Interviewer: The target is a DUF3151 domain-containing protein from Actinomycetes, with this sequence: MLAEGALADDKTVTAYAYARTGYHRGLDQLRRHGWKGFGPVPYSHQPNRGFLRCVAALARAAAAIGETDEYGRCLDLLDDCDPAARPALGL

The starting nanobody, numbered sequentially like the target, is: EVQLVESGGGLVQPGGSLTLSCAASGFTVSDHSMAWYRQAPGKKRELVAYILDDGDTNYMKSVKGRFTISRDNAKNSVYLQMNSLRAEDTAVYYCAALLDDDPRRYWGQGTLVTVSS

The two are predicted to dock like this:
């Protein structure tokens, strides 16, 4: 949410910082519930949406600063989580 | 520098077998979770099998009992033994690594497997 708003305002550094924080918090929660880095994280499940939005925001921030490898890895992660997440998040 | 290099792909008849290899450098395979993915023409890349750092394995339903993921720590390599191959197994197969602190994948370049009579 906040990371998406910051990108809309063209504040790339701030958006990146918010995206990284939200990503790590969401990752910690997924790992505590037994996610091993593989397997689905459905966008249709509301508790997952915060994490998936942060990954999408991180992808946009990486693209904005020319980090193409990081951008690609973020997209790969979204597709692994849920193939529907990229279209739903506008990527 | 992290590198993953797949090999062992080729043309094989239905019912045949192939062994794919993934040689890793820049990290120790046994310390990380490793996976095989595949991408058939016109389809999205899909997870085939993974092996966790503790040795636990998992397989997609359509390959369970036919495919086996394993690792050889002395060769710093991961393998996918593919038996009873079917036409629907035709795809580019990718090795993937999940390094610490970042579940975003590192990928190899892929190796093509074609199952055709």
């Amino acid at each position: 949410m906040l990371a998406e708003g910051a990108l809309a305002d063209d504040k790339t550094v701030t958006a990146y910082a918010y995206a990284r924080t939200g990503y790590h918090r969401g990752l910690d929660q997924l790992r505590r519930h037994g996610w091993k880095g593989f397997g689905p994280v459905p966008y249709s499940h509301q508790p997952n949406r915060g994490f998936l939005r942060c990954v999408a925001a991180l992808a946009r921030a990486a693209a904005a600063i020319g980090e193409t490898d990081e951008y690609g890895r973020c997209l790969d992660l979204l597709d692994d989580c849920d193939p529907a997440a990229r279209p739903a998040l506008g990527l | 520098e992290v590198q993953l290099v797949e090999s062992g792909g080729g043309l094989v008849q239905p019912g045949g077998s192939l062994t794919l290899s993934c040689a890793a450098s820049g990290f120790t395979v046994s310390d990380h979770s490793m996976a095989w993915y595949r991408q058939a023409p016109g389809k999205k890349r899909e997870l085939v099998a993974y092996i966790l750092d503790d040795g636990d394995t998992n397989y997609m339903k359509s390959v369970k009992g036919r495919f086996t993921i394993s690792r050889d720590n002395a060769k710093n390599s991961v393998y996918l033994q593919m038996n009873s191959l079917r036409a629907e197994d035709t795809a580019v197969y990718y090795c993937a690594a999940l390094l610490d602190d970042d579940p975003r994948r590192y990928w190899g370049q892929g190796t093509l497997v074609t199952v055709s009579s």

Designer: Every structure and every shift in binding described here is computed, not measured.

Interviewer: The first round makes Y50->H in the binder's CDR2. What happens?

Designer: It is predicted to bind worse. Y50 lies against target F38, a loop residue, and with histidine there is no reliable model of the complex. A smaller, more polar ring may cover that phenylalanine less well. The starting design stays.

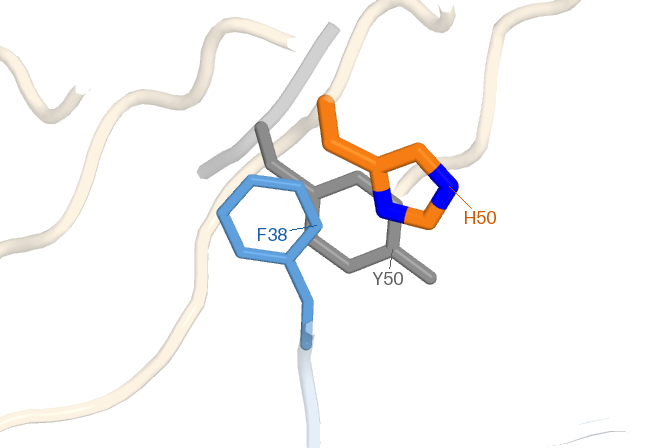
Binder change Y50->H beside target F38, with the old side chain gray, the new one orange and the target blue. Dashes in these pictures mark polar contacts in a single prediction; only those that persist from model to model count as bonds in the text.

Interviewer: What about Y50->K together with L98->W and Y106->Q in CDR3?

Designer: The calculation disfavors them, so they are dropped. Beforehand, Y50 touches target F38, L98 touches target G37 and F38, and Y106 rests on target R73. The variant cannot be placed with confidence, and no single change can be blamed.

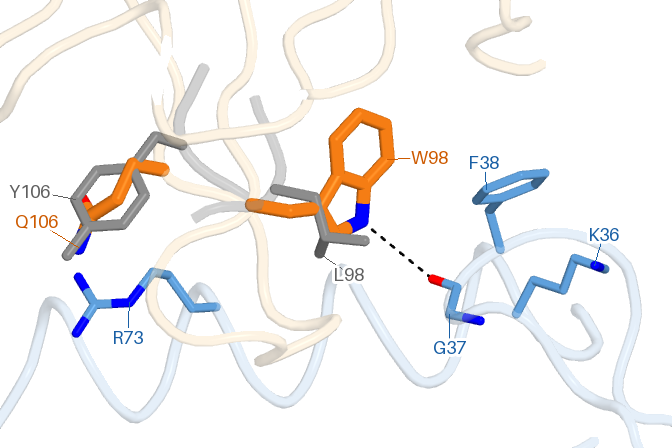
Binder changes L98->W and Y106->Q with target K36, G37, F38 and R73.

Interviewer: And S33->F in CDR1 with Y106->S?

Designer: Predicted affinity is far lower, and the starting design stands. S33 sits against target F38, where a phenylalanine might be too bulky, while serine at 106 removes the ring that meets target R73. Without a dependable structure, both explanations are guesses.

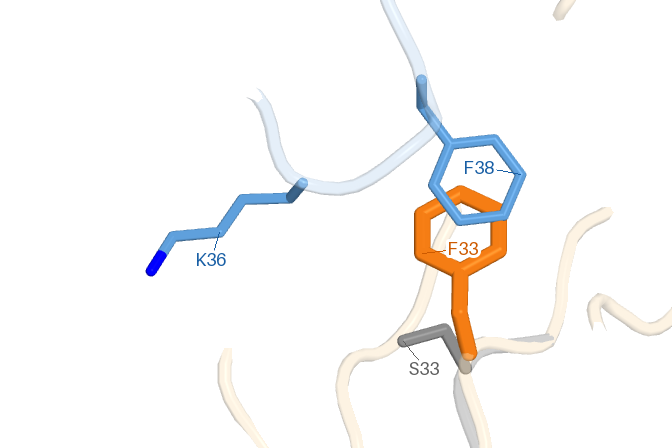
Binder change S33->F near target K36 and F38, with the variant laid onto the earlier pose.

Interviewer: How do M34->V in CDR1 and P103->G in CDR3 fare?

Designer: The pair is predicted to bind better and becomes the best design so far. Either residue at 34 only grazes target F38. Glycine gives up the proline's packing on target Y23 and L27, but the backbone of binder D102 gains hydrogen bonds to target Y23 and R73. Some contacts go, including the salt bridge from binder R104 to target E70. A more flexible loop may settle better against the helices, though neither change is tested alone.

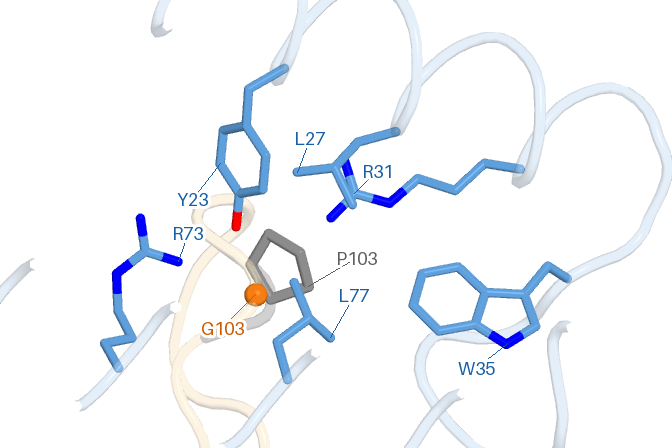
Binder change P103->G among target Y23, L27, R31 and R73.

Interviewer: On that design, what does S33->G do?

Designer: It is predicted to be deleterious, so serine stays. Glycine hardly reaches target F38, which the serine contacts. Farther off, binder Y50 loses its contact with target K36, and binder W107 its hydrogen bond to target D76. The small side chain may help seat this version of the binder.

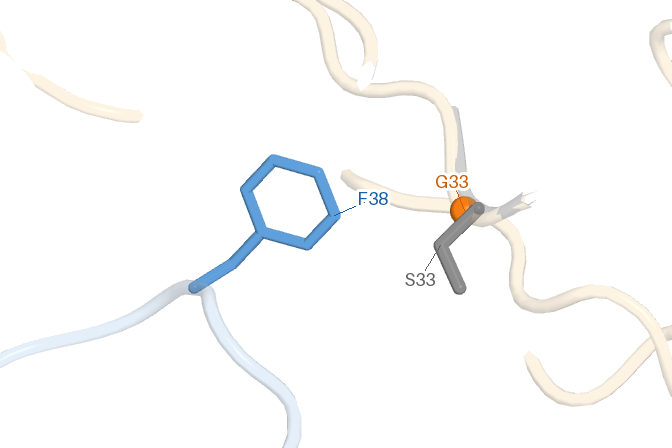
Binder change S33->G next to target F38.

Interviewer: And L98->V by itself?

Designer: Predicted affinity is lower, and leucine is retained. Valine still meets target F38 but no longer G37, consistent with its shorter reach. Again binder Y50 parts from target K36, and binder W107 loses its hydrogen bond to target D76.

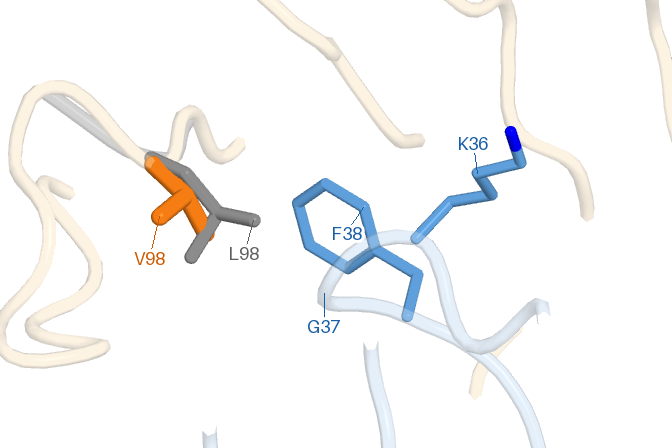
Binder change L98->V beside target K36, G37 and F38.

Interviewer: The next round combines A96->V, D102->W and R104->Y, all in CDR3. What is the result?

Designer: The set is predicted to be about neutral and is not adopted. V96 gains packing on target F38, and Y104 hydrogen-bonds to target R20 and E70 while staying against R73. However, W102 lacks the backbone hydrogen bonds that the aspartate makes to target Y23 and R73. The gains and losses plausibly cancel.

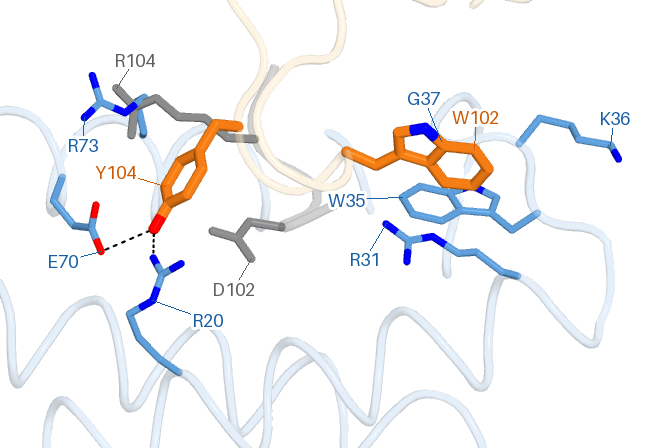
Binder changes D102->W and R104->Y near target R20, R31, E70 and R73, with the old binder laid onto the new pose.

Interviewer: What about Y50->I, L98->G and G103->S?

Designer: The calculation strongly disfavors them, and none is kept. Y50 and L98 together cover the target loop from K36 to F38, and these replacements strip away much of that nonpolar surface. That is a plausible cause, but no trustworthy model is available to confirm it.

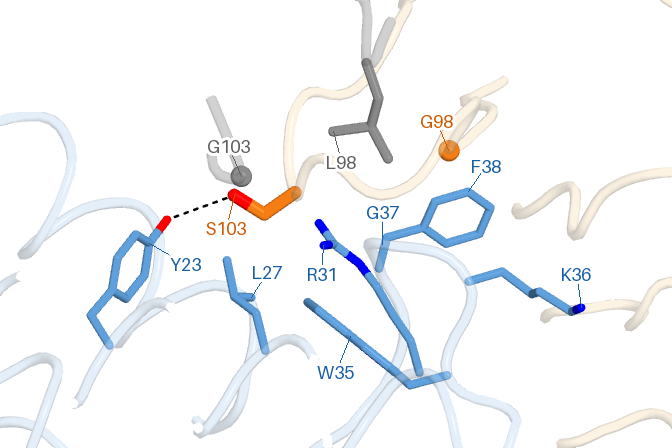
Binder changes G103->S and L98->G with target Y23, L27, R31, G37 and F38.

Interviewer: Then V34->I, L52->M in CDR2 and R105->G in CDR3?

Designer: This variant is predicted to bind far worse and is set aside. L52 lies against target K36, while R105 hydrogen-bonds to the backbone of target G37 and forms a salt bridge with target D80. Glycine has no side chain for either job, which makes it a suspect, although the new arrangement is uncertain.

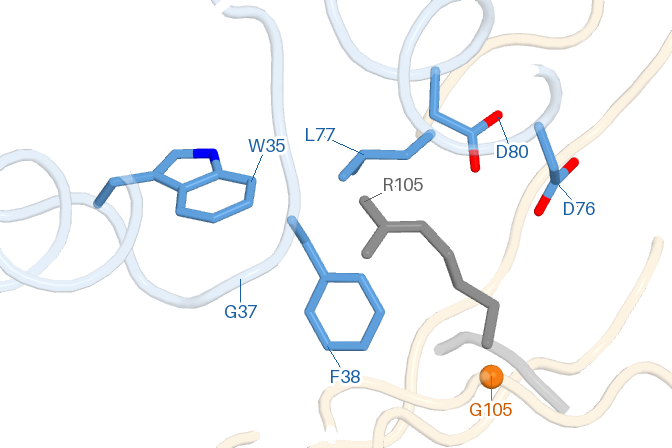
Binder change R105->G near target G37, F38 and D80, with the variant laid onto the earlier pose.

Interviewer: How about A35->V in CDR1 with R104->E?

Designer: Predicted affinity falls sharply, so neither carries forward. A35 is tucked against target F38, and R104 runs along target R73. Valine might crowd the ring, and glutamate might be repelled by nearby target acids, but the calculation finds no convincing placement.

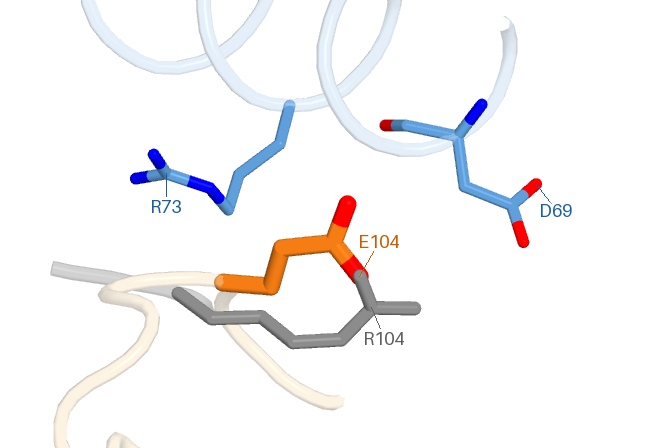
Binder change R104->E near target D69 and R73, with the variant laid onto the earlier pose.

Interviewer: And L98->H with G103->E?

Designer: They are predicted to be highly deleterious and are discarded. A polar ring replaces the leucine on target G37 and F38, and a charged side chain appears where glycine just brushes target Y23, R31 and R73. Either could be a poor fit; the model is too uncertain to say.

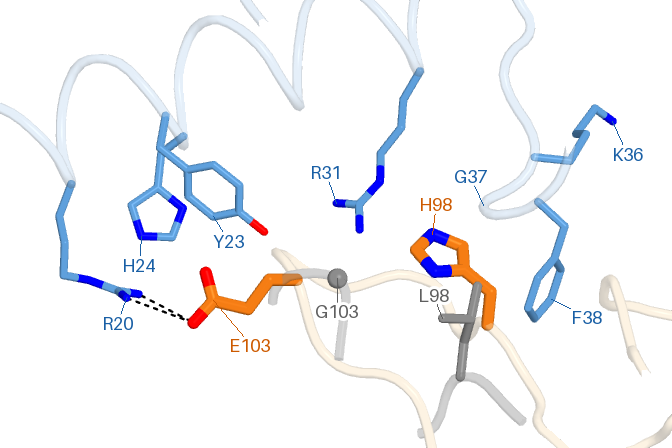
Binder changes L98->H and G103->E with target Y23, R31, G37 and F38.

Interviewer: What happens when Y50->H is paired with R105->E?

Designer: Predicted binding is far worse, leaving the best design so far unchanged. Y50->H is already disfavored alone in the starting design, and glutamate at 105 would face target D80 with a like charge in place of a salt bridge. That repulsion is an inference, since no reliable structure emerges.

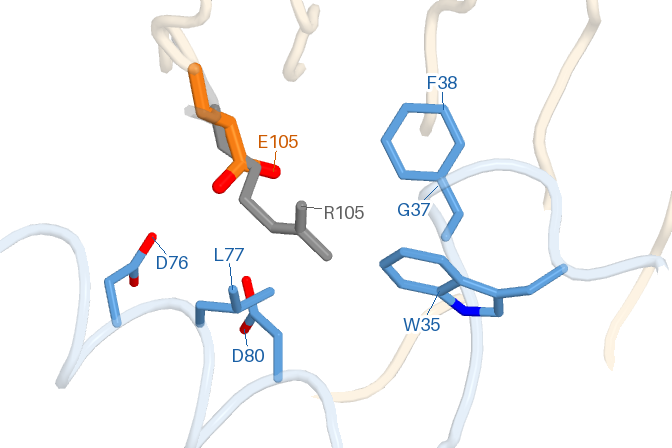
Binder change R105->E near target G37, D76 and D80, with the variant laid onto the earlier pose.

Interviewer: Next come V34->M, L98->V and R104->L. How do they do?

Designer: The calculation strongly favors them, and this becomes the best design so far. The restored M34 still scarcely meets target F38, and V98 keeps F38 while losing G37. L104 lies on both R73 and L77 of the target, where arginine packs only on R73. Binder L52 also gains contact with target F38, binder R105 packs against target D80, and a backbone hydrogen bond to target R31 passes from binder D101 to D100.

Leucine at 104 plausibly suits the nonpolar patch on this helix and avoids setting two arginines together. Since L98->V alone is disfavored, its companions seem to offset or alter its effect, but their shares cannot be separated.

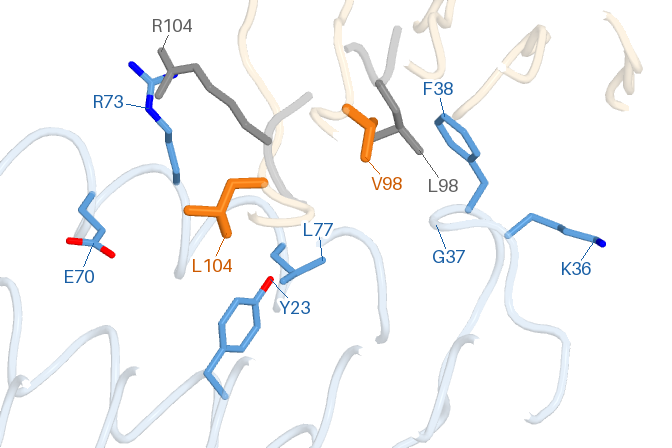
Binder changes R104->L and L98->V with target G37, F38, R73 and L77.

Interviewer: From there, what do L99->Q, D100->S and Y106->A in CDR3 give?

Designer: Much lower predicted affinity, so they are dropped. Q99 gains a hydrogen bond to target R73, and binder D53 a salt bridge with target K36. But position 100 loses its backbone hydrogen bond to target R31, and A106 no longer rests on target R73. The new polar contacts apparently fail to make up for the losses.

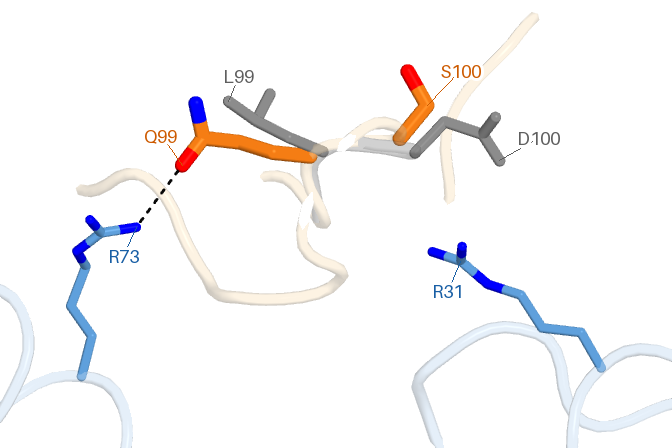
Binder changes L99->Q and D100->S beside target R31 and R73.

Interviewer: What does S33->G do in the present design?

Designer: Here it is predicted to be roughly neutral, and serine remains. Contact with target F38 fades as before, but nothing is lost elsewhere. This suggests that the earlier penalty depends on the surrounding design more than on the serine's own contact.

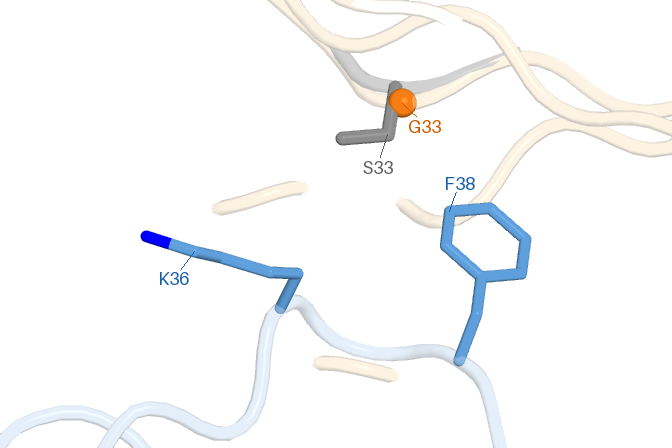
Binder change S33->G beside target K36 and F38.

Interviewer: And S33->D, G103->V and L104->R?

Designer: Together they are strongly disfavored and are not kept. D33 still touches target F38, V103 packs against target L27, W35 and G37, and R104 forms a salt bridge with target E70. Yet R104 also loses target L77 and brings its charge close to target R73, while binder L52 and Y106 lose their packing on target F38 and R73, respectively. Putting charges against nonpolar surface may cost more than the salt bridge returns.

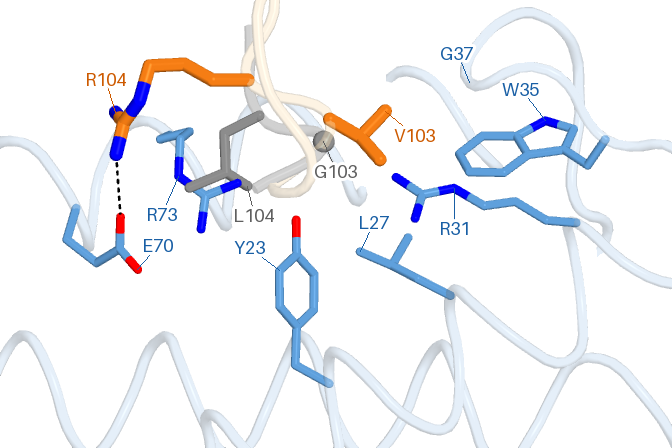
Binder changes G103->V and L104->R among target L27, W35, G37, E70 and R73.

Interviewer: What about H32->N in CDR1?

Designer: It is predicted to be beneficial and joins the best design so far. Neither histidine nor asparagine makes a lasting contact with the target, so the contacts do not explain the gain.

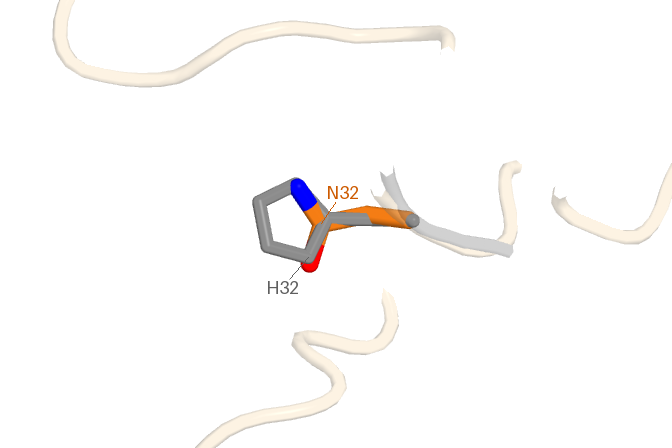
Binder change H32->N, with no target residue close enough to draw.

Interviewer: How does R105->K fare?

Designer: It is predicted to bind far worse, so arginine stays. Lysine keeps the salt bridge with target D80 but loses the packing there and the hydrogen bonds to target G37 and R73. Binder Y37 also lets go of target D80, and binder L104 of target L77. Positive charge alone appears insufficient: arginine's broad guanidinium group can probably link the target's loop and helix in a way that lysine's single amine cannot.

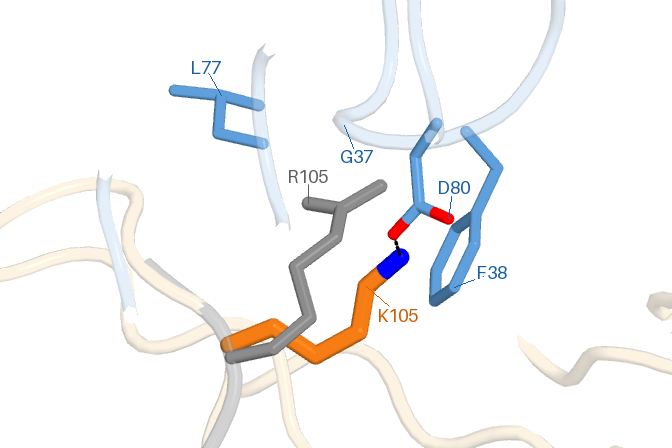
Binder change R105->K with target G37, F38, L77 and D80.

Interviewer: And S33->D with L104->Y?

Designer: Predicted affinity is much lower, and both are rejected. Y104 hydrogen-bonds to target E70 and touches Y23, R73 and C74, but gives up L77. D33 stays against target F38, perhaps an awkward place for a charge. Both variants carrying D33 also replace L104, so the two effects remain entangled.

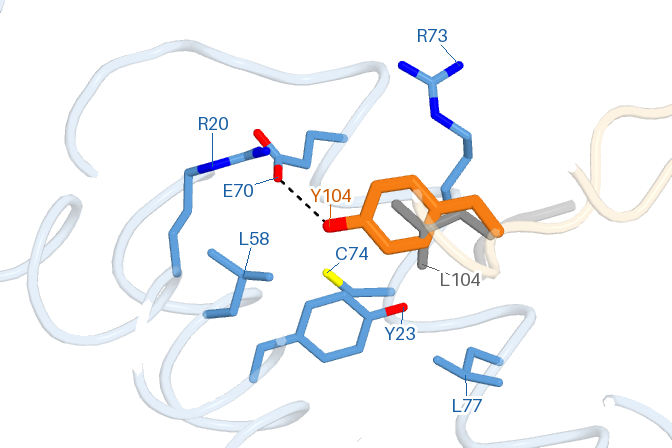
Binder change L104->Y among target Y23, E70, R73, C74 and L77.

Interviewer: Which design comes out best overall?

Designer: The one carrying H32->N, L98->V, P103->G and R104->L, which is predicted to bind far better than the start and has a confidently modelled interface. Its sequence is: EVQLVESGGGLVQPGGSLTLSCAASGFTVSDNSMAWYRQAPGKKRELVAYILDDGDTNYMKSVKGRFTISRDNAKNSVYLQMNSLRAEDTAVYYCAAVLDDDGLRYWGQGTLVTVSS

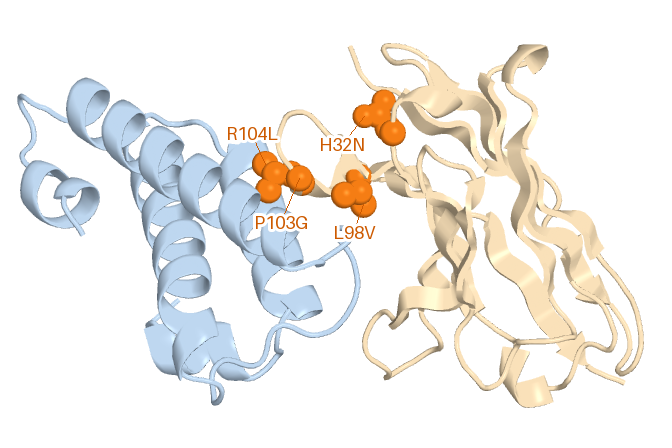
The whole final complex, with the target pale blue, the binder pale orange and the side chains that differ from the start as orange spheres.

Interviewer: So what does this target want from a binder?

Designer: The predictions favor an uncharged pocket around target F38, made of the binder's small S33 and A35, aromatic Y50, and aliphatic L47, L52 and V98. The clearest preference is for arginine at binder 105, joining target G37 to D80. The binder's framework supports it along the acidic helix, with Y37 on target D80, and R45 and W107 on target D76.

In CDR3, the favored design has leucine at 104 against target R73 and L77, tyrosine at 106 on target R73, and glycine at 103, with the backbones of binder D100 and D102 bonding to target R31 and Y23. Those preferences come from combined changes, so they are less certain. Asparagine at binder 32 is favored without any steady contact.

The calculations argue against replacing binder R105, even with lysine, and against swapping out Y50. They also disfavor combinations that put bulk or charge into the pocket around target F38, or that give up packing on target R73 and L77 for extra polar contacts.